The target is a DUF6894 domain-containing protein from Microvirga.

Target sequence: MPLFFFHIRGVRQELSRDELGLEFPDVQTVYHETFCAARDIAIELTACGRSPRGCTIEVMNAAGELVFELPFSEALDHQIHHLLRRFLQ

Starting nanobody, numbered sequentially like the target: QVQLQESGGGLVQAGGSLRLSCAASGSISSTNRMGWYRQAPGKEREFVAAITSGGRTLYADSVKGRFTISRDNAKNTVYLQMNSLKPEDTAVYYCAVKENISGYLGYWGQGTQVTVSS

Predicted complex (target, then binder):
């Protein structure tokens, strides 16, 4: 299975570097898992008094190429829009 | 909920060996990371070694070549073989399981004491 690396970048500095990586069957699965992880980490950062704003998970492949990146704000905004859509309907 | 139980700690003379084990119980994602951290009195907790469910490993420079991490995925159990032990290895050793794909969040064990006498 393809190998992916999950780095966390802050506003002007790296928050976490993934030197191990994890194997997933495809990019769609990785994207879904990354979305859930971004939400969870943003909640924990907020609980520790840190803003998740401007922070991003960068997903790299084994060749060192960027597959995609997911800003924490995007993960949070999507959840809020989903809840509002259900509530207003 | 995940529960972690470490075992295998104890007192050993310098140059000796110990094997730590940590069994994870509860519902765990099939894709995860398990590892070992340690904390000596008055010091911050430090990374020792980690292994992924796919078998990839990482070691702290201070233990590389002396410690070997391994796992049994069927039992969700991680092992740390510690050889050529030094007094500086004296610490409480903690098992960790990290299910968040970034390795940022996870579960911790209660710790097991390792004491290396000179």
């Amino acid at each position: 299975m393809p190998l992916f690396f999950f780095h966390i970048r802050g506003v002007r500095q790296e928050l976490s570097r993934d030197e191990l990586g994890l194997e997933f069957p495809d990019v769609q699965t990785v994207y879904h898992e990354t979305f859930c992880a971004a939400r969870d980490i943003a909640i924990e950062l907020t609980a520790c008094g840190r803003s998740p704003r401007g922070c991003t998970i960068e997903v790299m492949n084994a060749a060192g190429e960027l597959v995609f990146e997911l800003p924490f704000s995007e993960a949070l905004d999507h959840q809020i829009h989903h809840l509002l859509r259900r509530f207003l309907q | 909920q995940v529960q972690l139980q470490e075992s295998g700690g104890g007192l050993v003379q310098a140059g000796g060996s110990l094997r730590l084990s940590c069994a994870a119980s509860g519902s765990i994602s099939s894709t995860n990371r398990m590892g070992w951290y340690r904390q000596a009195p008055g010091k911050e907790r430090e990374f020792v070694a980690a292994i992924t469910s796919g078998g990839r490993t990482l070691y702290a420079d201070s233990v590389k070549g002396r410690f070997t991490i391994s796992r049994d995925n069927a039992k969700n159990t991680v092992y740390l073989q510690m050889n050529s032990l030094k007094p500086e290895d004296t610490a409480v050793y903690y098992c960790a399981v990290k299910e968040n794909i970034s390795g940022y969040l996870g579960y911790w064990g209660q710790g097991t004491q390792v004491t290396v006498s000179s």

All structures and effects described here come from computation, and none was confirmed by experiment.

The first variant combined T31->N in the nanobody's CDR1 with N100->R in CDR3. T31 had rested against target loop residues L22 and F24, and N100 against the helical A37 and I41. The predicted effect was neutral. N31 hydrogen-bonded to the backbone of target E23, and R100 formed a salt bridge with target D40. These polar bonds may only have repaid the packing they replaced, and the starting design remained the running best.

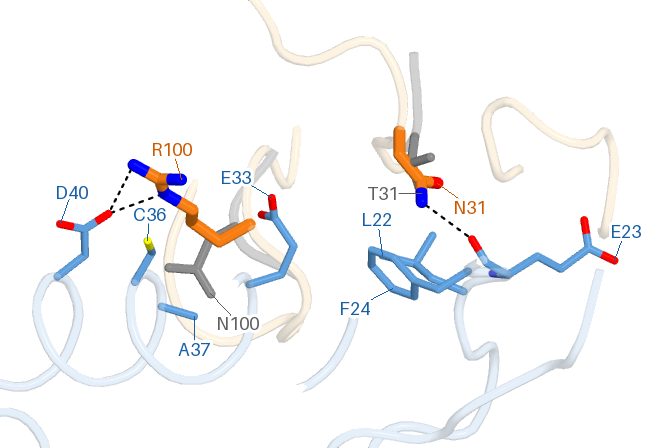
T31->N and N100->R near target L22, E23, F24, A37 and D40, with old side chains gray, new ones orange and target residues blue. Only one of the repeated predictions is pictured each time, with dashes for its possible hydrogen bonds; the text counts only contacts that most of the models share.

T52->L and G54->H came together in CDR2, where T52 had lain against target L20 and L22 and G54 had grazed E23. The pair was predicted to destabilize the complex severely. No reliable pose emerged, so crowding against the target loop by either larger side chain was only a possible cause.

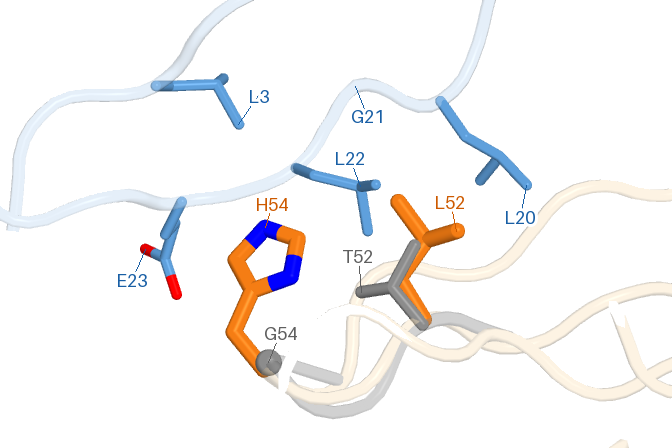
T52->L and G54->H laid onto the earlier pose, beside target L20, L22 and E23.

L58->E put a charge on a CDR2 position that had contacted target E19 and L20. Predicted stability was essentially unchanged. E58 made no lasting contact and the pose shifted: nanobody R33 exchanged its salt bridge with target D18 for a hydrogen bond to the L20 backbone, while framework Y37 reached L20. The new arrangement apparently made up for the losses, but the mutation was not kept.

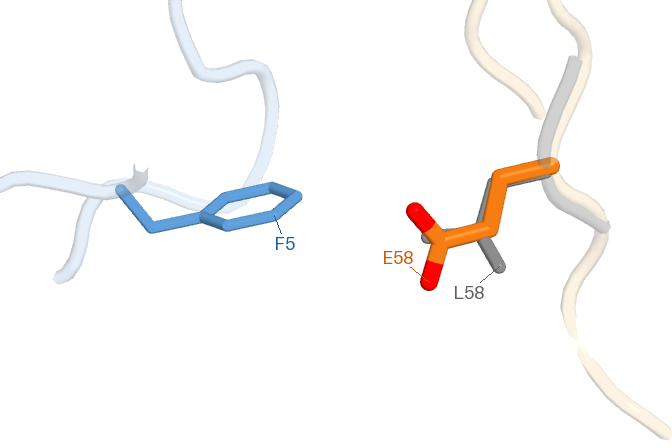
L58->E with the old binder laid onto the new pose, near target F5.

T31->N returned with E99->V in CDR3. T31 had touched target L22 and F24, whereas E99 had no steady partner. This variant was predicted to stabilize the complex and became the running best. N31 bonded to the target's E23 backbone while keeping contact with L22, and V99 stayed out of the interface. Removing a negative charge may have helped against this acidic surface, though neither mutation was tested alone.

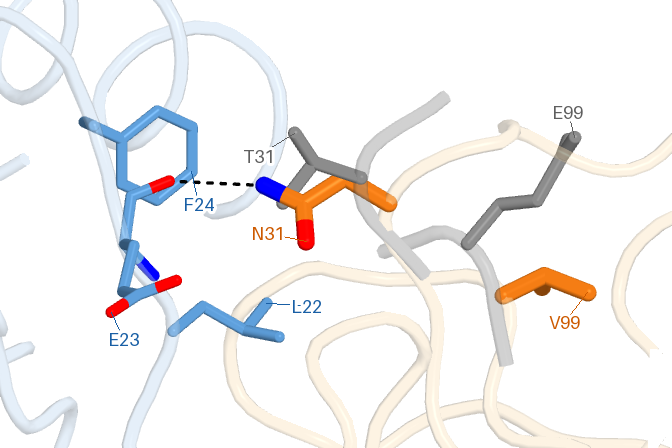
T31->N and E99->V, with target L22, E23 and F24.

R33->K in CDR1 was paired with T57->I in CDR2. R33 had formed a salt bridge with target D18 and leaned on L22, and T57 had only brushed L20. The predicted effect was negative. K33 kept both contacts and added L20, while I57 remained peripheral. In CDR3, N100 lost target A37 and Y104 gained L45. These changes offered no clear explanation, but preserving the salt bridge was evidently not enough.

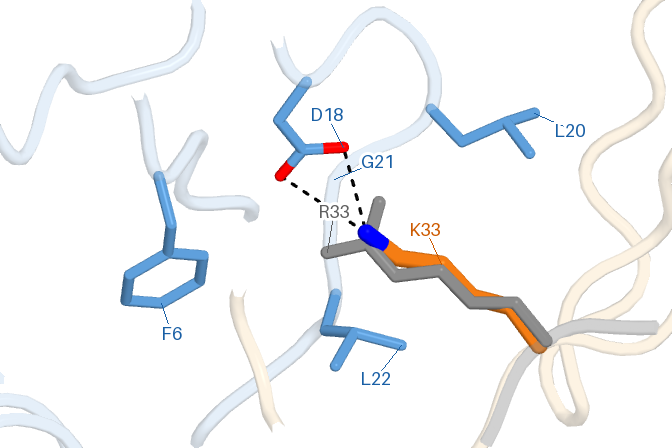
R33->K beside target D18, L20 and L22.

T57->S alone removed a methyl group from the residue that skimmed target L20. It was predicted to leave stability about the same and was set aside. S57 touched L20 just as lightly, suggesting that the methyl contributed little.

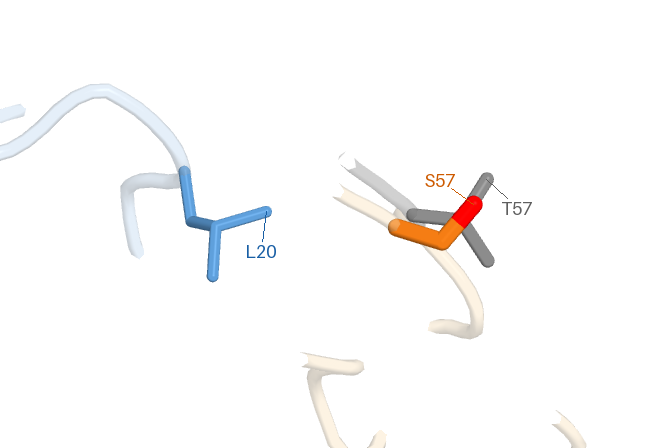
T57->S near target L20.

L105->D replaced a CDR3 leucine that had lain along target helix residues D40, I41 and E44. The prediction showed no real change, and the running best stood. D105 retained contact only with E44, placing like charges close together. That even this was tolerated suggested a position of little weight, perhaps one where water could screen the charges.

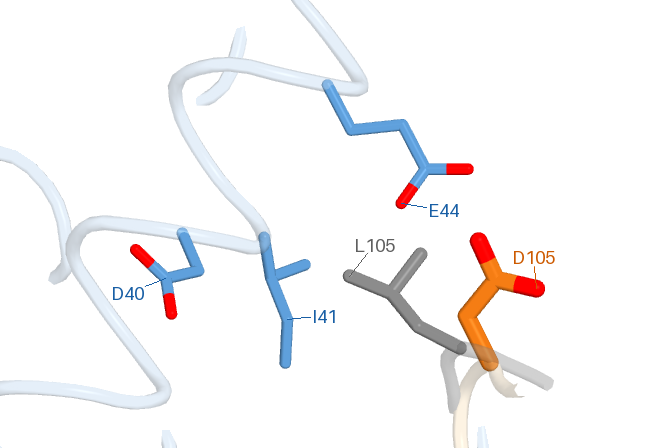
L105->D beside target D40, I41 and E44.

R56->S shortened a CDR2 arginine that had contacted target L3 and L20 and hydrogen-bonded to the L20 backbone. The predicted effect was positive, and S56 joined the running best. The serine still touched L3, and both it and nanobody T52 now hydrogen-bonded to target E23. R33 gained contact with L20, while CDR3 lost some packing and added some. The smaller side chain probably let CDR2 settle where its hydroxyl groups could reach the glutamate.

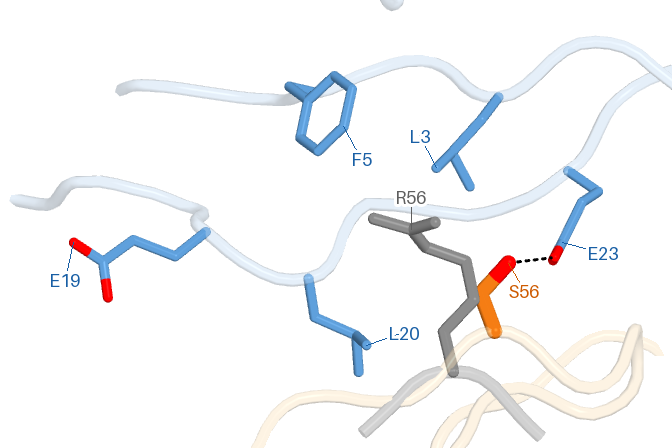
R56->S among target L3, L20 and E23.

The next variant carried T52->Y and, in CDR3, S102->G. T52 had sat against target L20, L22 and E23, hydrogen-bonding to the last, and S102 had lightly touched I8 and I41. The predicted effect was strongly negative, with no trustworthy pose. Tyrosine may have been too large for the threonine's place, or glycine may have loosened CDR3.

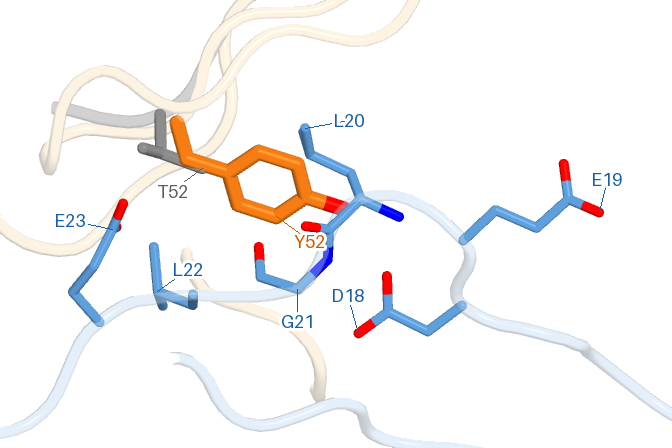
T52->Y laid onto the earlier pose, beside target L20, L22 and E23.

G54->S gave a small side chain to the glycine that grazed target E23. This single mutation was predicted to destabilize the complex greatly. S54 did hydrogen-bond to E23, but the pose shifted, separating nanobody N31 and R33 from target L22 and breaking the D18 salt bridge. Since the histidine variant had also fared badly, CDR2 may need glycine's small size or backbone freedom here.

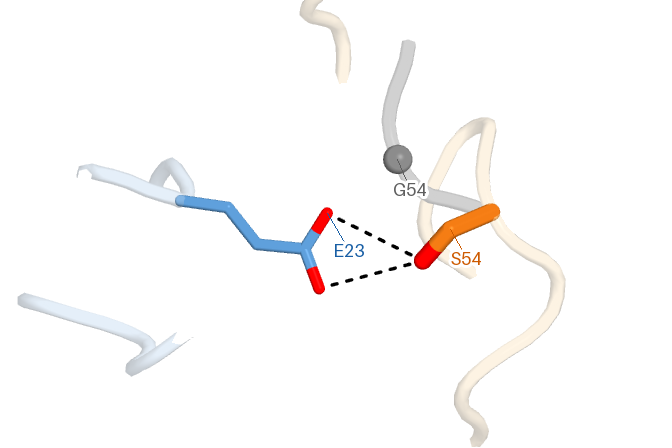
G54->S beside target E23.

R33->H and T52->M altered the arginine that engaged target D18, L20 and L22, along with the threonine bonded to E23. A large destabilization was predicted. In a shifted pose, H33 bonded to the target's L20 backbone and M52 touched L3 and E23, while nanobody L58 lost E19 and L20. Framework R45 gained a salt bridge with target E19. The loss of arginine's charge or threonine's compact hydroxyl-bearing side chain could each have been responsible.

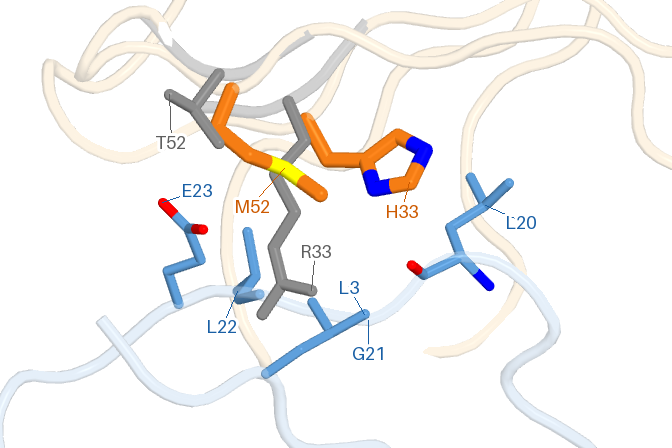
R33->H and T52->M with the old binder laid onto the new pose, near target L3, L20 and E23.

L58->E was tried on the current running best, again replacing the leucine against target E19 and L20. Its predicted effect was once more neutral, and it was not retained. E58 lost steady contact, nanobody R33 moved from target D18 and L22 to L3 and the L20 backbone, and Y37 bonded to the E19 backbone. The two poses seemed about equally favorable.

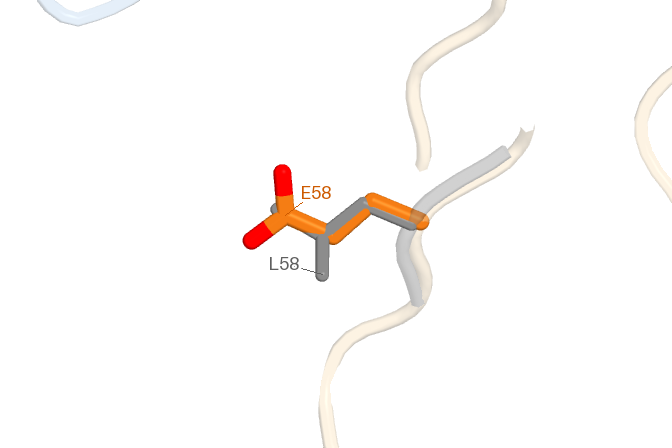
L58->E with the old binder laid onto the new pose and no target residue close enough to be drawn.

L58->E was then combined with G103->N in CDR3. L58 had touched target E19 and L20, while G103 had no stable contact. Together they were predicted to stabilize the complex, and both entered the running best. The pose shifted again, leaving E58 just within reach of target L3 and R33 against L3, G21 and the L20 backbone. Because L58->E alone had been neutral, the gain pointed to G103->N, at least alongside E58. N103 had no steady target partner, so it may have acted by shaping CDR3.

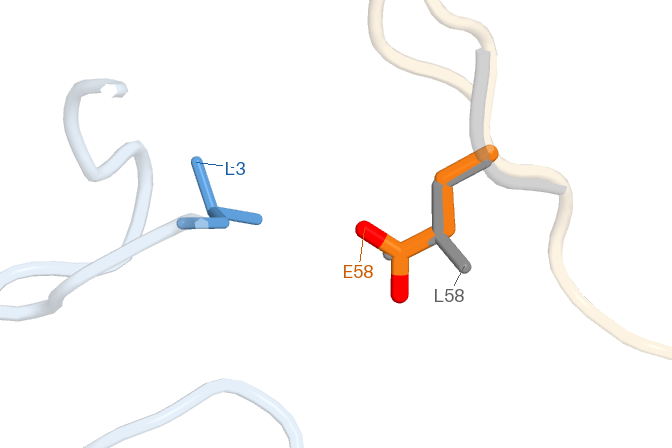
L58->E with the old binder laid onto the new pose, near target L3.

N31->T and S56->R restored two starting residues. N31 had bonded to the backbone of target E23, and S56 by now only brushed that residue. The predicted effect was negative. T31 made faint contact with target L22 and E23, and R56 with M1 and E23. Loss of the backbone bond was a plausible cause, as was the return of arginine's bulk.

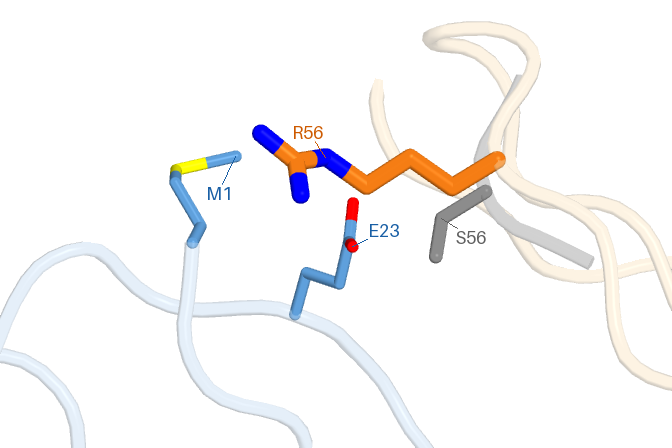
S56->R near target M1 and E23.

A96->P and S102->T changed both the base of CDR3, where A96 touched target L20, and the serine now hydrogen-bonded to target D40. The variant was predicted to destabilize the complex. P96 kept the L20 contact, but T102 touched D40 without bonding to it. Despite gains at nanobody N31 and R33, T52 lost its bond to target E23 and K98 its salt bridge with D18. Either proline's rigidity or threonine's branching may have disturbed this polar network.

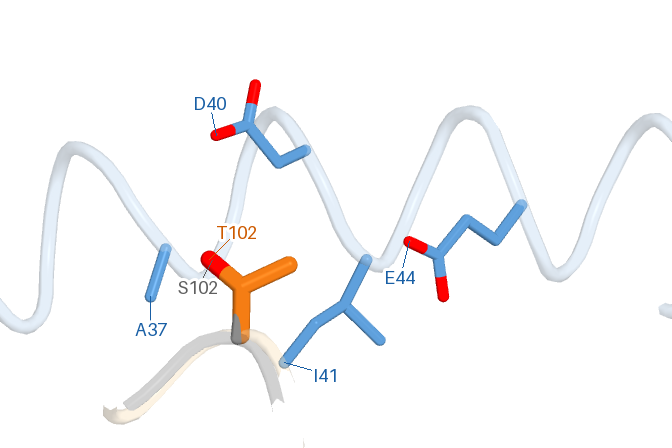
S102->T beside target A37, D40 and I41.

Y104->W enlarged the CDR3 ring that lay against target I8, S16 and I41. The predicted effect was negligible, so tyrosine stayed. W104 preserved those contacts and reached target L45, suggesting room for either ring but little reward for extra surface.

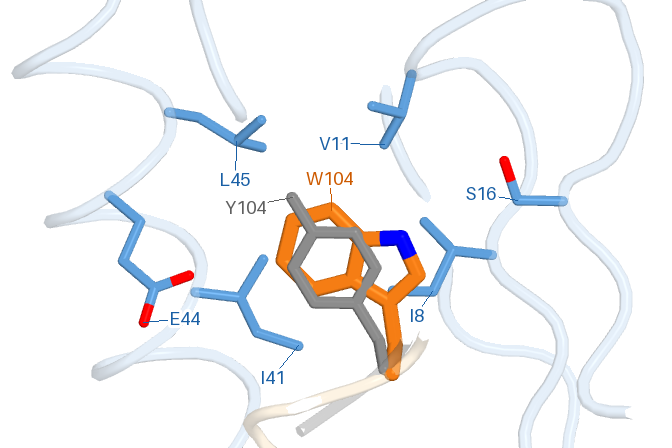
Y104->W among target I8, S16, I41 and L45.

K98->F was paired with S102->G. In CDR3, K98 had stretched along target L20, G21 and L22 and formed a salt bridge with D18, while S102 bonded to D40. The pair was predicted to destabilize the complex sharply, and no dependable pose was found. Both mutations removed a polar partner for a target aspartate, which may explain the result, though their shares could not be separated.

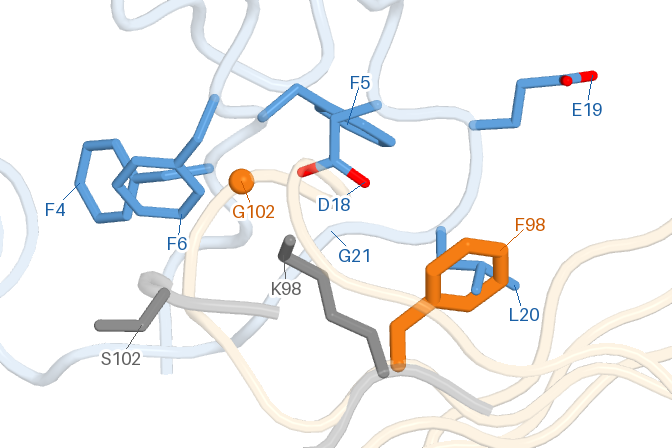
K98->F and S102->G laid onto the earlier pose, near target F6, D18, L20 and G21.

The best design overall carried T31->N, R56->S, L58->E, E99->V and G103->N. It had a confidently modelled interface and was predicted to form a far more stable complex than the starting nanobody.

Its sequence was: QVQLQESGGGLVQAGGSLRLSCAASGSISSNNRMGWYRQAPGKEREFVAAITSGGSTEYADSVKGRFTISRDNAKNTVYLQMNSLKPEDTAVYYCAVKVNISNYLGYWGQGTQVTVSS

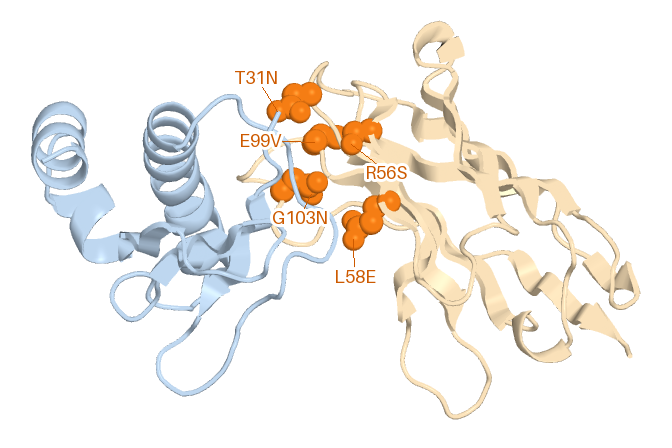
The whole final complex, with the target pale blue, the binder pale orange and side chains that differ from the start as orange spheres.

Taken together, the predictions favored a binder that met the target's D18 to E23 loop with positive charges and well-placed hydrogen bonds. Nanobody K98 and R45 paired with target D18 and E19, while N31, R33 and Y37 bonded to the loop's backbone, and T52 to E23. Next to this, the target's strand and helix surface took hydrophobic side chains: I101 against F6, F24, E33 and A37, and an aromatic residue at 104 against I8, S16 and I41. The small hydroxyl-bearing S102 served target D40.

In CDR2, the predictions favored compact residues, namely threonine at 52, glycine at 54 and serine at 56. They argued against even a small side chain at 54 and, less directly because the mutations came in pairs, against enlarging T52 or replacing R33, K98 or S102. Nanobody positions 57, 58 and 105 tolerated the single substitutions tried. An added hydrogen bond or salt bridge did not guarantee a predicted gain, and residues without a steady target contact, such as N103, could still matter.